# Reading the interface between a minibinder and mL53

Our starting design is a 92-residue minibinder that lays one strand alongside a strand of its target, rests a helix on the neighboring surface, and reaches a target loop with its N-terminal tail. The target is the large ribosomal subunit protein mL53 from Neoptera.

Target sequence: MSLPFSGTKSKSAGLVSAIRKQTLLLNLKPVKKVSVKFDPFSQNAATARNFMYYLLSPKIIKTNPLCLVRNEVVNDRSESTIDVSLVNGESVLFKCQNLTVLEIFQQFNKHITPLAPKEEVTEILVTKTDKKKGGKR

Starting binder: QAPGPFTSEPLRVLLDFAAILPPGSEITVRMNAESAREFAEVYGALPEEEEYNGVRVYKITFTDPADLRRAIRRILERRGLDPDDPAFRPDQ

Folding the sequences together gives this model.
């Protein structure tokens, strides 16, 4: 039986595992730019930082190395936000006051990741023996 | 709502944030005039004045997180503080 996290600021093993399951699904191909605004005095600054920590892992960045990362630091106690600008011209705004890191990645995978252009793997190598693509689509 | 000066604790939080960013990430820091002078002195950038949420602020854009980290470390050291204090590191 697993117990929920009980008031410490440490992440529990169950929470970290849940976040990692979500990050394994991420695809940044639909994303043109991620812009984070945070205030180091803000109570939700940790949410913005932790989001960027997981987002910028090498595996996830490889899905779109051209994705721009912009960071705005303020010192006025304003709300921390994460603004995801999409290649299609739309954007998604996450307000860190109302969302945990896990919830943000869940929403990302619900609304953004499916917009990946889902082009076939472009490594169409002339291989004589086999399958067209080594990976999944 | 007016920005206060960057005291040492928020600078340590910002240092940790900058440390997780890949090279080439842009970081724009908005601050009051006092902090802008402090950053300009250690980094050598000319702050841009702007209005942000109805308040006059000063902006410095760092085009590499390493530059921001270096600037913050210099400021903390000038204040007699240890930039590598482990109590500053957030939970991973």
């Amino acid at each position: 039986m697993s117990l929920p996290f009980s008031g410490t600021k440490s992440k529990s093993a169950g929470l970290v595992s849940a976040i990692r399951k979500q990050t394994l699904l991420l695809n940044l191909k639909p994303v043109k730019k991620v812009s984070v605004k945070f205030d180091p005095f803000s109570q939700n600054a940790a949410t913005a930082r932790n989001f960027m920590y997981y987002l910028l892992s090498p595996k996830i960045i490889k899905t779109n190395p051209l994705c721009l990362v912009r960071n705005e630091v303020v010192n006025d106690r304003s709300e921390s936000t994460i603004d995801v600008s999409l290649v299609n011209g739309e954007s998604v705004l996450f307000k860190c006051q109302n969302l945990t890191v896990l919830e943000i990645f869940q929403q990302f995978n619900k609304h953004i990741t499916p917009l990946a252009p889902k082009e076939e793997v472009t490594e169409i190598l002339v291989t004589k023996t086999d399958k067209k693509k080594g990976g999944k689509r | 709502q007016a920005p206060g000066p960057f005291t040492s604790e928020p600078l340590r939080v910002l240092l940790d944030f900058a440390a997780i960013l890949p090279p080439g990430s842009e970081i724009t820091v908005r601050m009051n005039a006092e902090s802008a002078r402090e950053f300009a002195e250690v980094y050598g950038a000319l702050p841009e004045e702007e209005e942000y949420n109805g308040v006059r602020v000063y902006k410095i854009t760092f085009t590499d997180p390493a530059d921001l980290r270096r600037a913050i470390r210099r400021i903390l050291e000038r204040r007699g503080l240890d930039p590598d204090d482990p109590a500053f590191r957030p939970d991973q």

Every structure and binding outcome here is computed, and none has been measured. Each variant is compared with the baseline, the best design up to that point.

## The loops flanking the helix

True or false: G4->Y strengthens binding to the target? True, predicted binding improves. Glycine in the binder's tail already hydrogen-bonds to target N75 through its backbone. Tyrosine keeps those bonds and adds packing against target N75, D76 and R77, probably giving a flexible segment a firmer seat. This variant becomes the baseline.

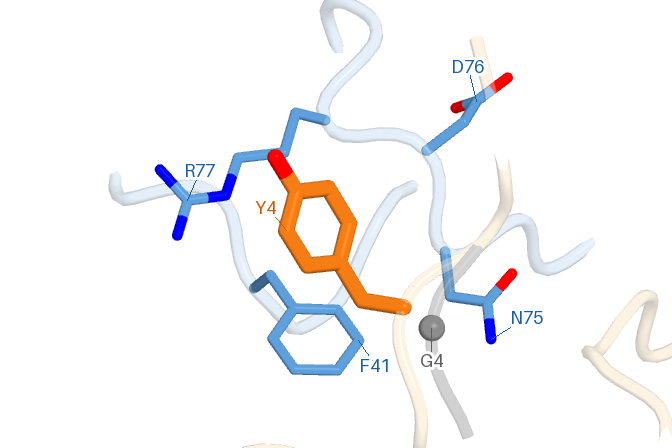
G4->Y beside target N75, D76 and R77, with the old side chain gray, the new one orange and target residues blue. Only one of the repeated predictions is pictured each time, with dashes for its possible hydrogen bonds; the text counts only contacts that most of the models share.

Does the P22->K variant bind more tightly than the baseline? No, it is predicted to bind about as tightly. Proline, in the loop after the helix, packs against target L56, whereas lysine hydrogen-bonds to that residue's backbone. The trade appears even, and we keep proline.

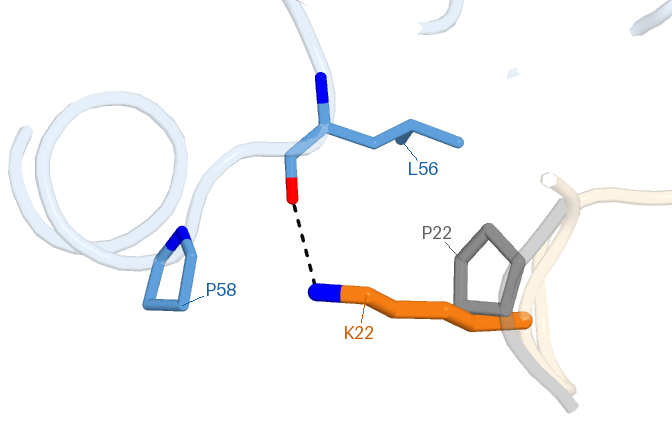
P22->K near target L56 and P58.

## The paired strands and the nearby loops

Does binding survive T28->N and R30->Y, made together, intact? Yes, and it is predicted to improve. Both strand positions keep their backbone bonds to the target. Arginine's salt bridge to target E72 disappears, but both new side chains hydrogen-bond to E72 and pack against it, and the tyrosine also lies against target V74. We cannot divide the credit, and both substitutions enter the baseline.

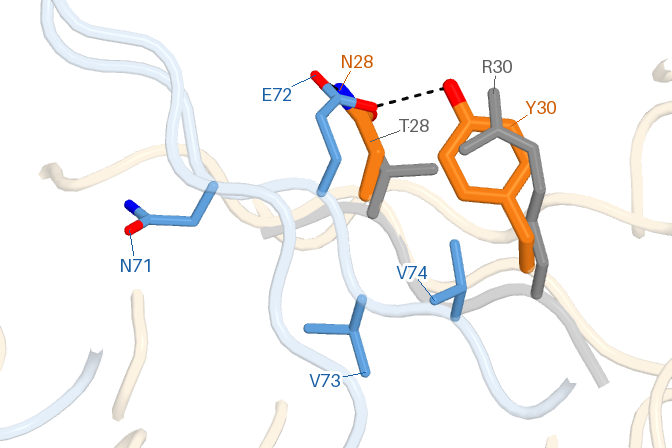
T28->N and R30->Y along target N71, E72, V73 and V74.

How does L21->F alter the interaction? The modelled interaction is diminished. Leucine, just past the helix, touches target N71, and phenylalanine reaches target F38 as well. However, binder P10, V13 and F17 each lose a contact, suggesting that the ring nudges the helix out of place.

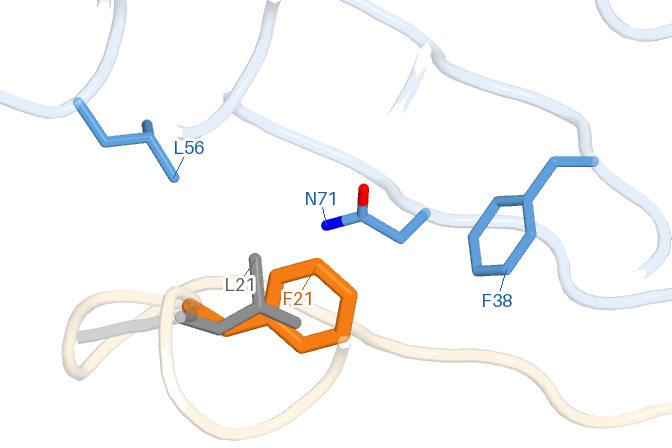
L21->F among target F38, L56 and N71.

True or false: F6->D strengthens binding? False; predicted binding gets much weaker. Phenylalanine in the tail packs against target N75, while aspartate finds no lasting partner. Binder Y4 also loses its hold on target N75 and R77, so the ring may help position the whole tail.

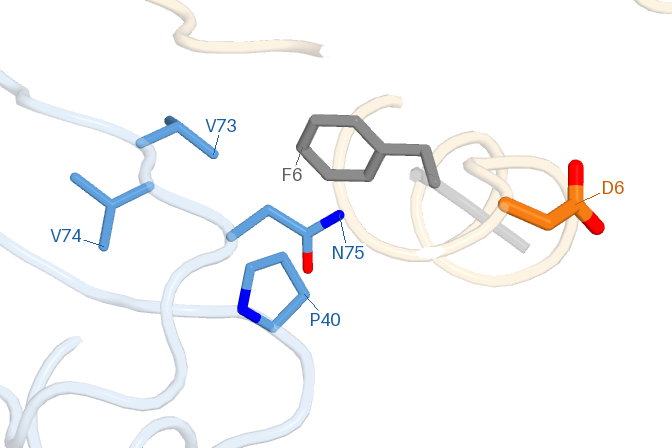
F6->D near target P40, V73, V74 and N75.

Does the V29->T variant bind more tightly? No, computed binding is about the same. Threonine has nearly the shape of valine and packs against target V73 just as valine does. This strand position seems to tolerate a hydroxyl without profiting from it, so valine stays.

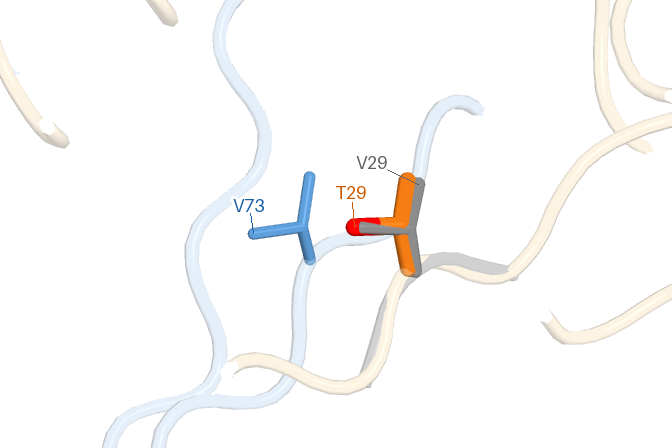
V29->T against target V73.

## The helix and the strand beside it

Does binding survive P10->E intact? Yes, and the prediction improves. Glutamate preserves proline's packing on target P40 and F41, then adds a hydrogen bond to target N75 and a salt bridge to target R77. Those gains apparently outweigh the negative charge of target D39 nearby. E10 joins the baseline.

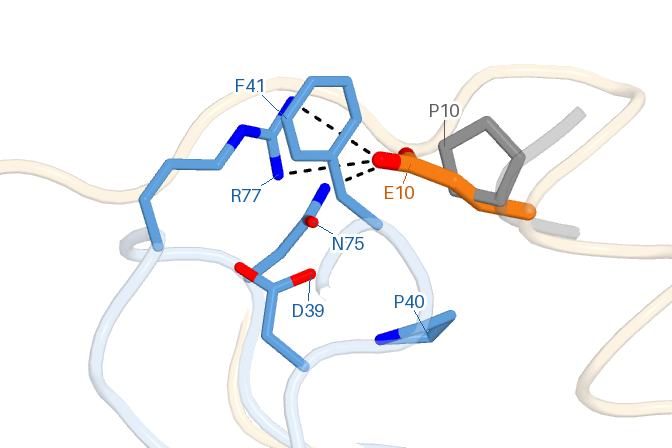
P10->E among target D39, P40, F41, N75 and R77.

What does F17->V do to the interaction? It is greatly diminished in the model. From the helix, phenylalanine spans target F38, R49, M52 and N71, but valine reaches only F38 and R49. The tail also loses backbone bonds to target N75, hinting that an underfilled site unsettles distant contacts.

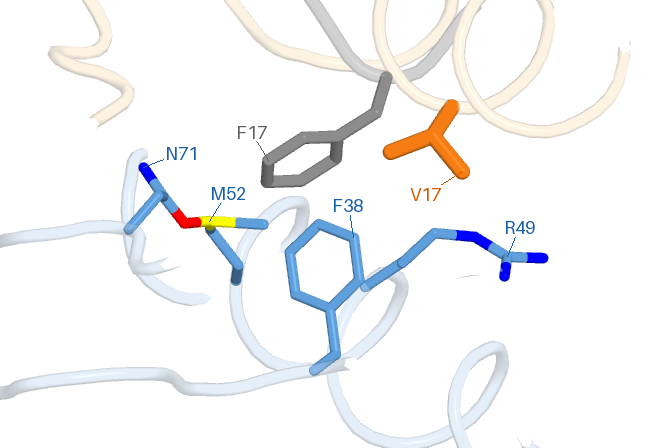
F17->V facing target F38, R49, M52 and N71.

True or false: F17->L strengthens binding? False; predicted binding is far weaker. Leucine is larger than valine, yet retains only the contact with target F38. Hydrophobicity alone seems insufficient here, and the reach and flat face of a ring probably matter.

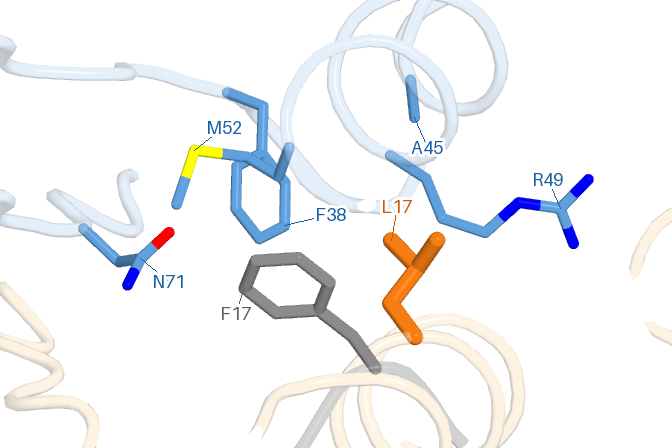
F17->L near target F38, A45, R49, M52 and N71.

Does the Y30->F variant bind more tightly than the baseline? No, it is predicted to bind much less tightly. The ring still packs on target E72 and V74, but the hydrogen bond to E72 leaves with the hydroxyl, and binder N28 loses its contacts with E72 too. A purely nonpolar ring may be a poor neighbor for that carboxylate.

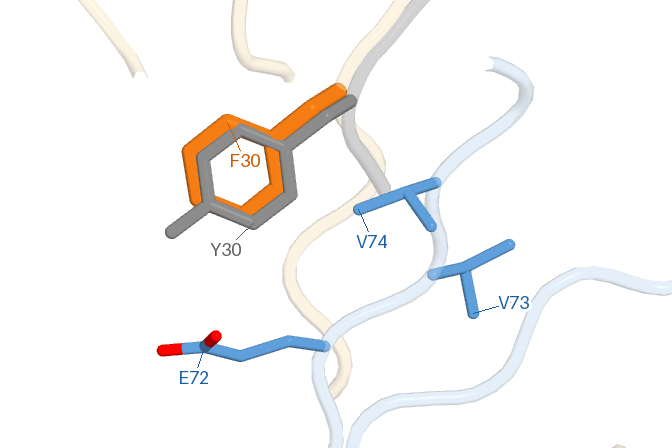
Y30->F beside target E72, V73 and V74.

Does binding survive E10->V intact? No, it weakens sharply in the prediction. Valine still packs on target P40 and F41 and removes the like charge near target D39, but it cannot form glutamate's bonds to target N75 and R77. This supports the idea that those polar links give E10 its advantage.

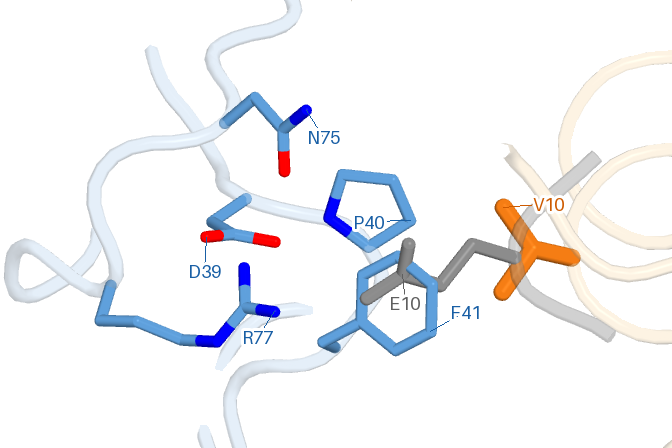
E10->V among target D39, P40, F41, N75 and R77.

## Where the tail, helix and strand meet the target

How do Y4->H and V13->Y together alter the interaction? The computed interaction is diminished. In the tail, histidine retains tyrosine's contacts with target N75 and R77. On the helix, the new tyrosine keeps valine's packing on target P40 and R49, adds F38 and A45, and hydrogen-bonds to the backbone of A45 and A46. These contacts do not explain the decline, and we cannot blame either substitution alone.

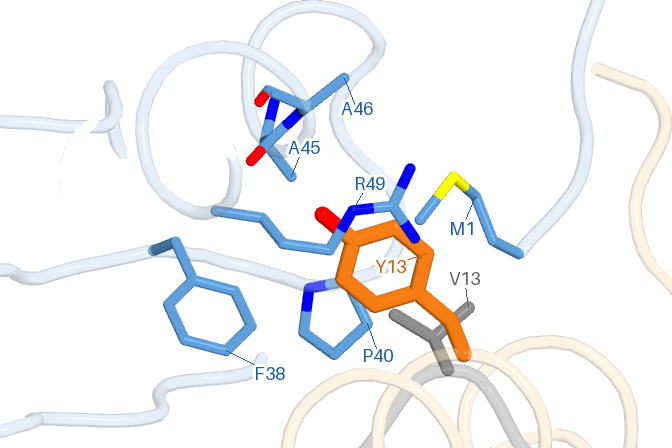
V13->Y near target F38, P40, A45, A46 and R49.

True or false: F17->Y with N28->D strengthens binding? False; predicted binding is essentially unchanged. Tyrosine preserves the ring's packing and adds a hydrogen bond to target N71. Aspartate keeps the strand pairing but puts a like charge beside target E72, which loses its hydrogen bonds to binder positions 28 and 30. Those bonds are thus apparently dispensable in some settings. Neither substitution is kept.

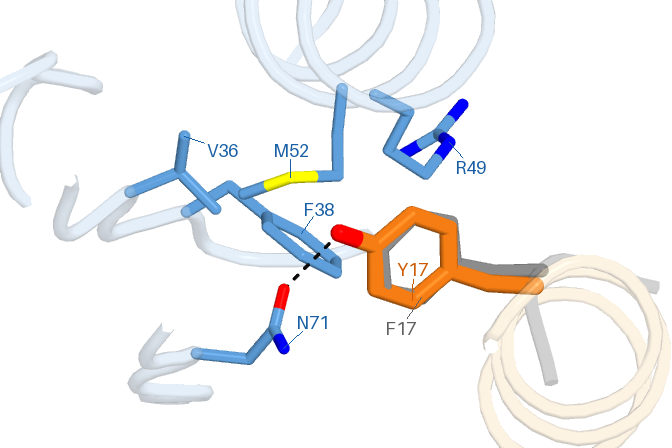
F17->Y among target V36, F38, R49, M52 and N71.

Does the Y4->W variant bind more tightly? No, much less tightly, according to the prediction. Tryptophan makes the same backbone bonds to target N75 and also packs on target R77. Binder P3 loses touch with target D76, but that also happened in the previous, neutral variant, so the contacts leave this large drop unexplained.

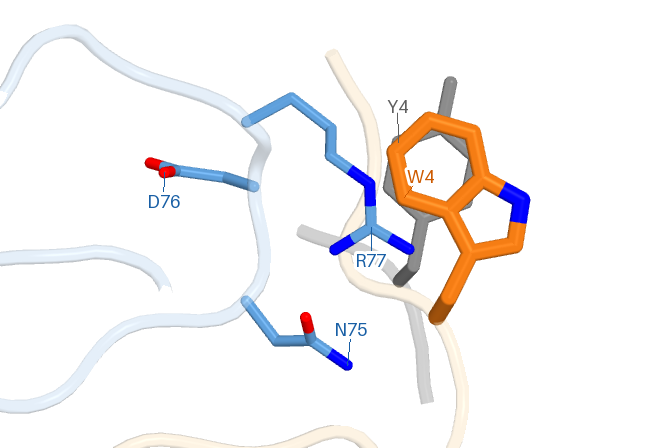
Y4->W beside target N75, D76 and R77.

Does binding survive L21->Q intact? No, modelled binding weakens. Leucine only grazes target M52, L56 and N71, while glutamine hydrogen-bonds to N71 and several helix contacts shift. Since phenylalanine also fared worse, this loop position may suit a moderately sized nonpolar residue that leaves the helix undisturbed.

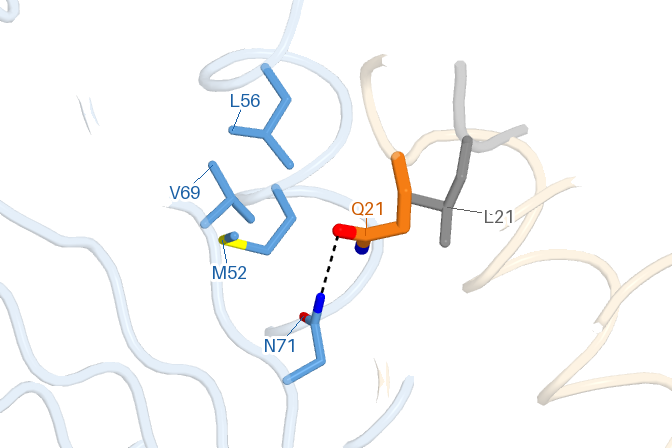
L21->Q near target M52, L56, V69 and N71.

What does F6->L do to the interaction? The predicted interaction is greatly diminished. In this baseline, phenylalanine packs on target P40, V73 and N75. Leucine holds none of them steadily, and binder E10 loses its bond to N75. With aspartate and leucine both falling short, the ring's size and shape look important.

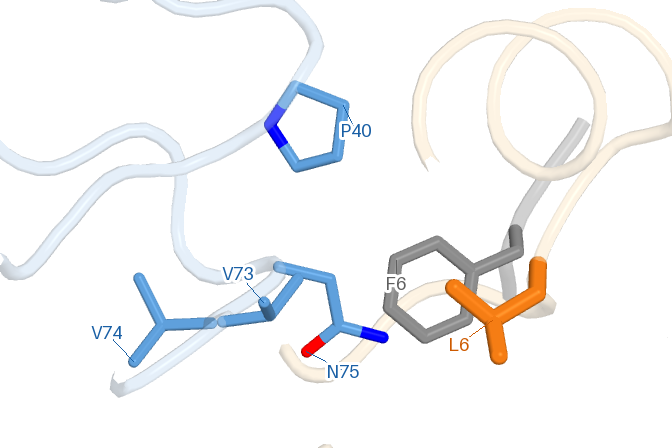
F6->L near target P40, V73, V74 and N75.

True or false: F17->Y on its own strengthens binding? False; computed binding is about the same. The ring again covers target F38, R49, M52 and N71, and its new hydrogen bond to N71 brings no evident gain. This also suggests that N28->D cost little in the earlier pair. Phenylalanine stays.

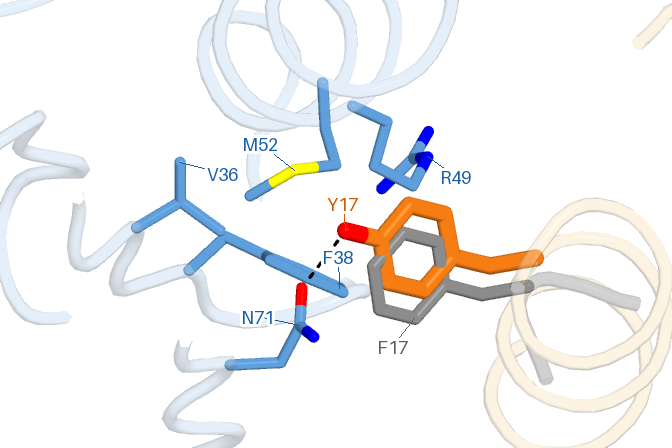
F17->Y alone, among target V36, F38, R49, M52 and N71.

Does the L14->Y variant bind more tightly than the baseline? No, it is predicted to bind far less tightly. Leucine on the helix sits against target F38, P40 and V73. Tyrosine keeps that packing and hydrogen-bonds to the backbone of target F38 and V74, but binder Y4 and P5 lose backbone bonds to target N75. The bulkier side chain may be prying the tail away.

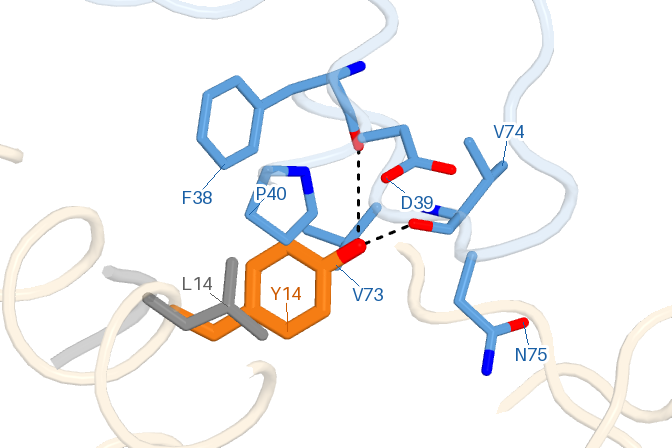
L14->Y among target F38, D39, P40, V73, V74 and N75.

## The whole interface

The best design carries G4->Y, P10->E, T28->N and R30->Y. It is predicted to bind far better than the starting design, with a confidently modelled interface.

Final binder: QAPYPFTSEELRVLLDFAAILPPGSEINVYMNAESAREFAEVYGALPEEEEYNGVRVYKITFTDPADLRRAIRRILERRGLDPDDPAFRPDQ

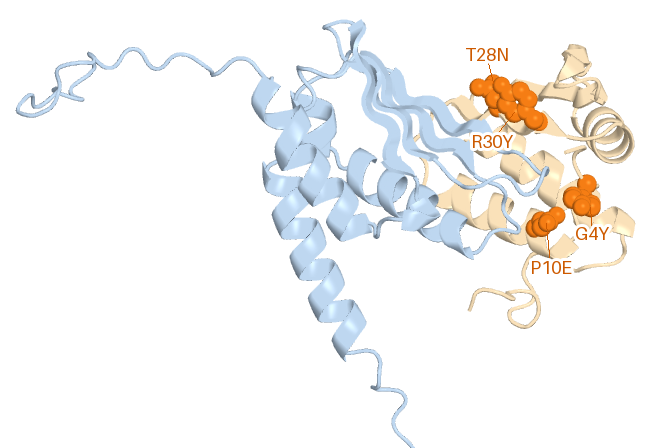
The final complex, with the target pale blue, the binder pale orange and side chains that differ from the start as orange spheres.

So what does mL53 want from a binder? The predictions favor a strand paired with target N71 and V73, with binder E26 forming a salt bridge to target R70. Beside target E72 they favor tyrosine at binder position 30, accompanied by asparagine at 28, whose own contribution is less certain. Position 29 accepts valine or threonine.

On the helix, they favor an aromatic ring at 17, either phenylalanine or tyrosine, and leucine at 14 against target F38, P40 and V73. Glutamate at 10 links the helix to target N75 and R77, while the tail does best with tyrosine at 4 and phenylalanine at 6. Leucine is preferred at 21.

The changes to avoid are removing the ring at 6 or 17, stripping the polar group from 10 or 30, and placing tryptophan at 4, tyrosine at 14, or phenylalanine or glutamine at 21. In these models, an extra contact is no guarantee of tighter binding, especially when it comes at the expense of contacts elsewhere.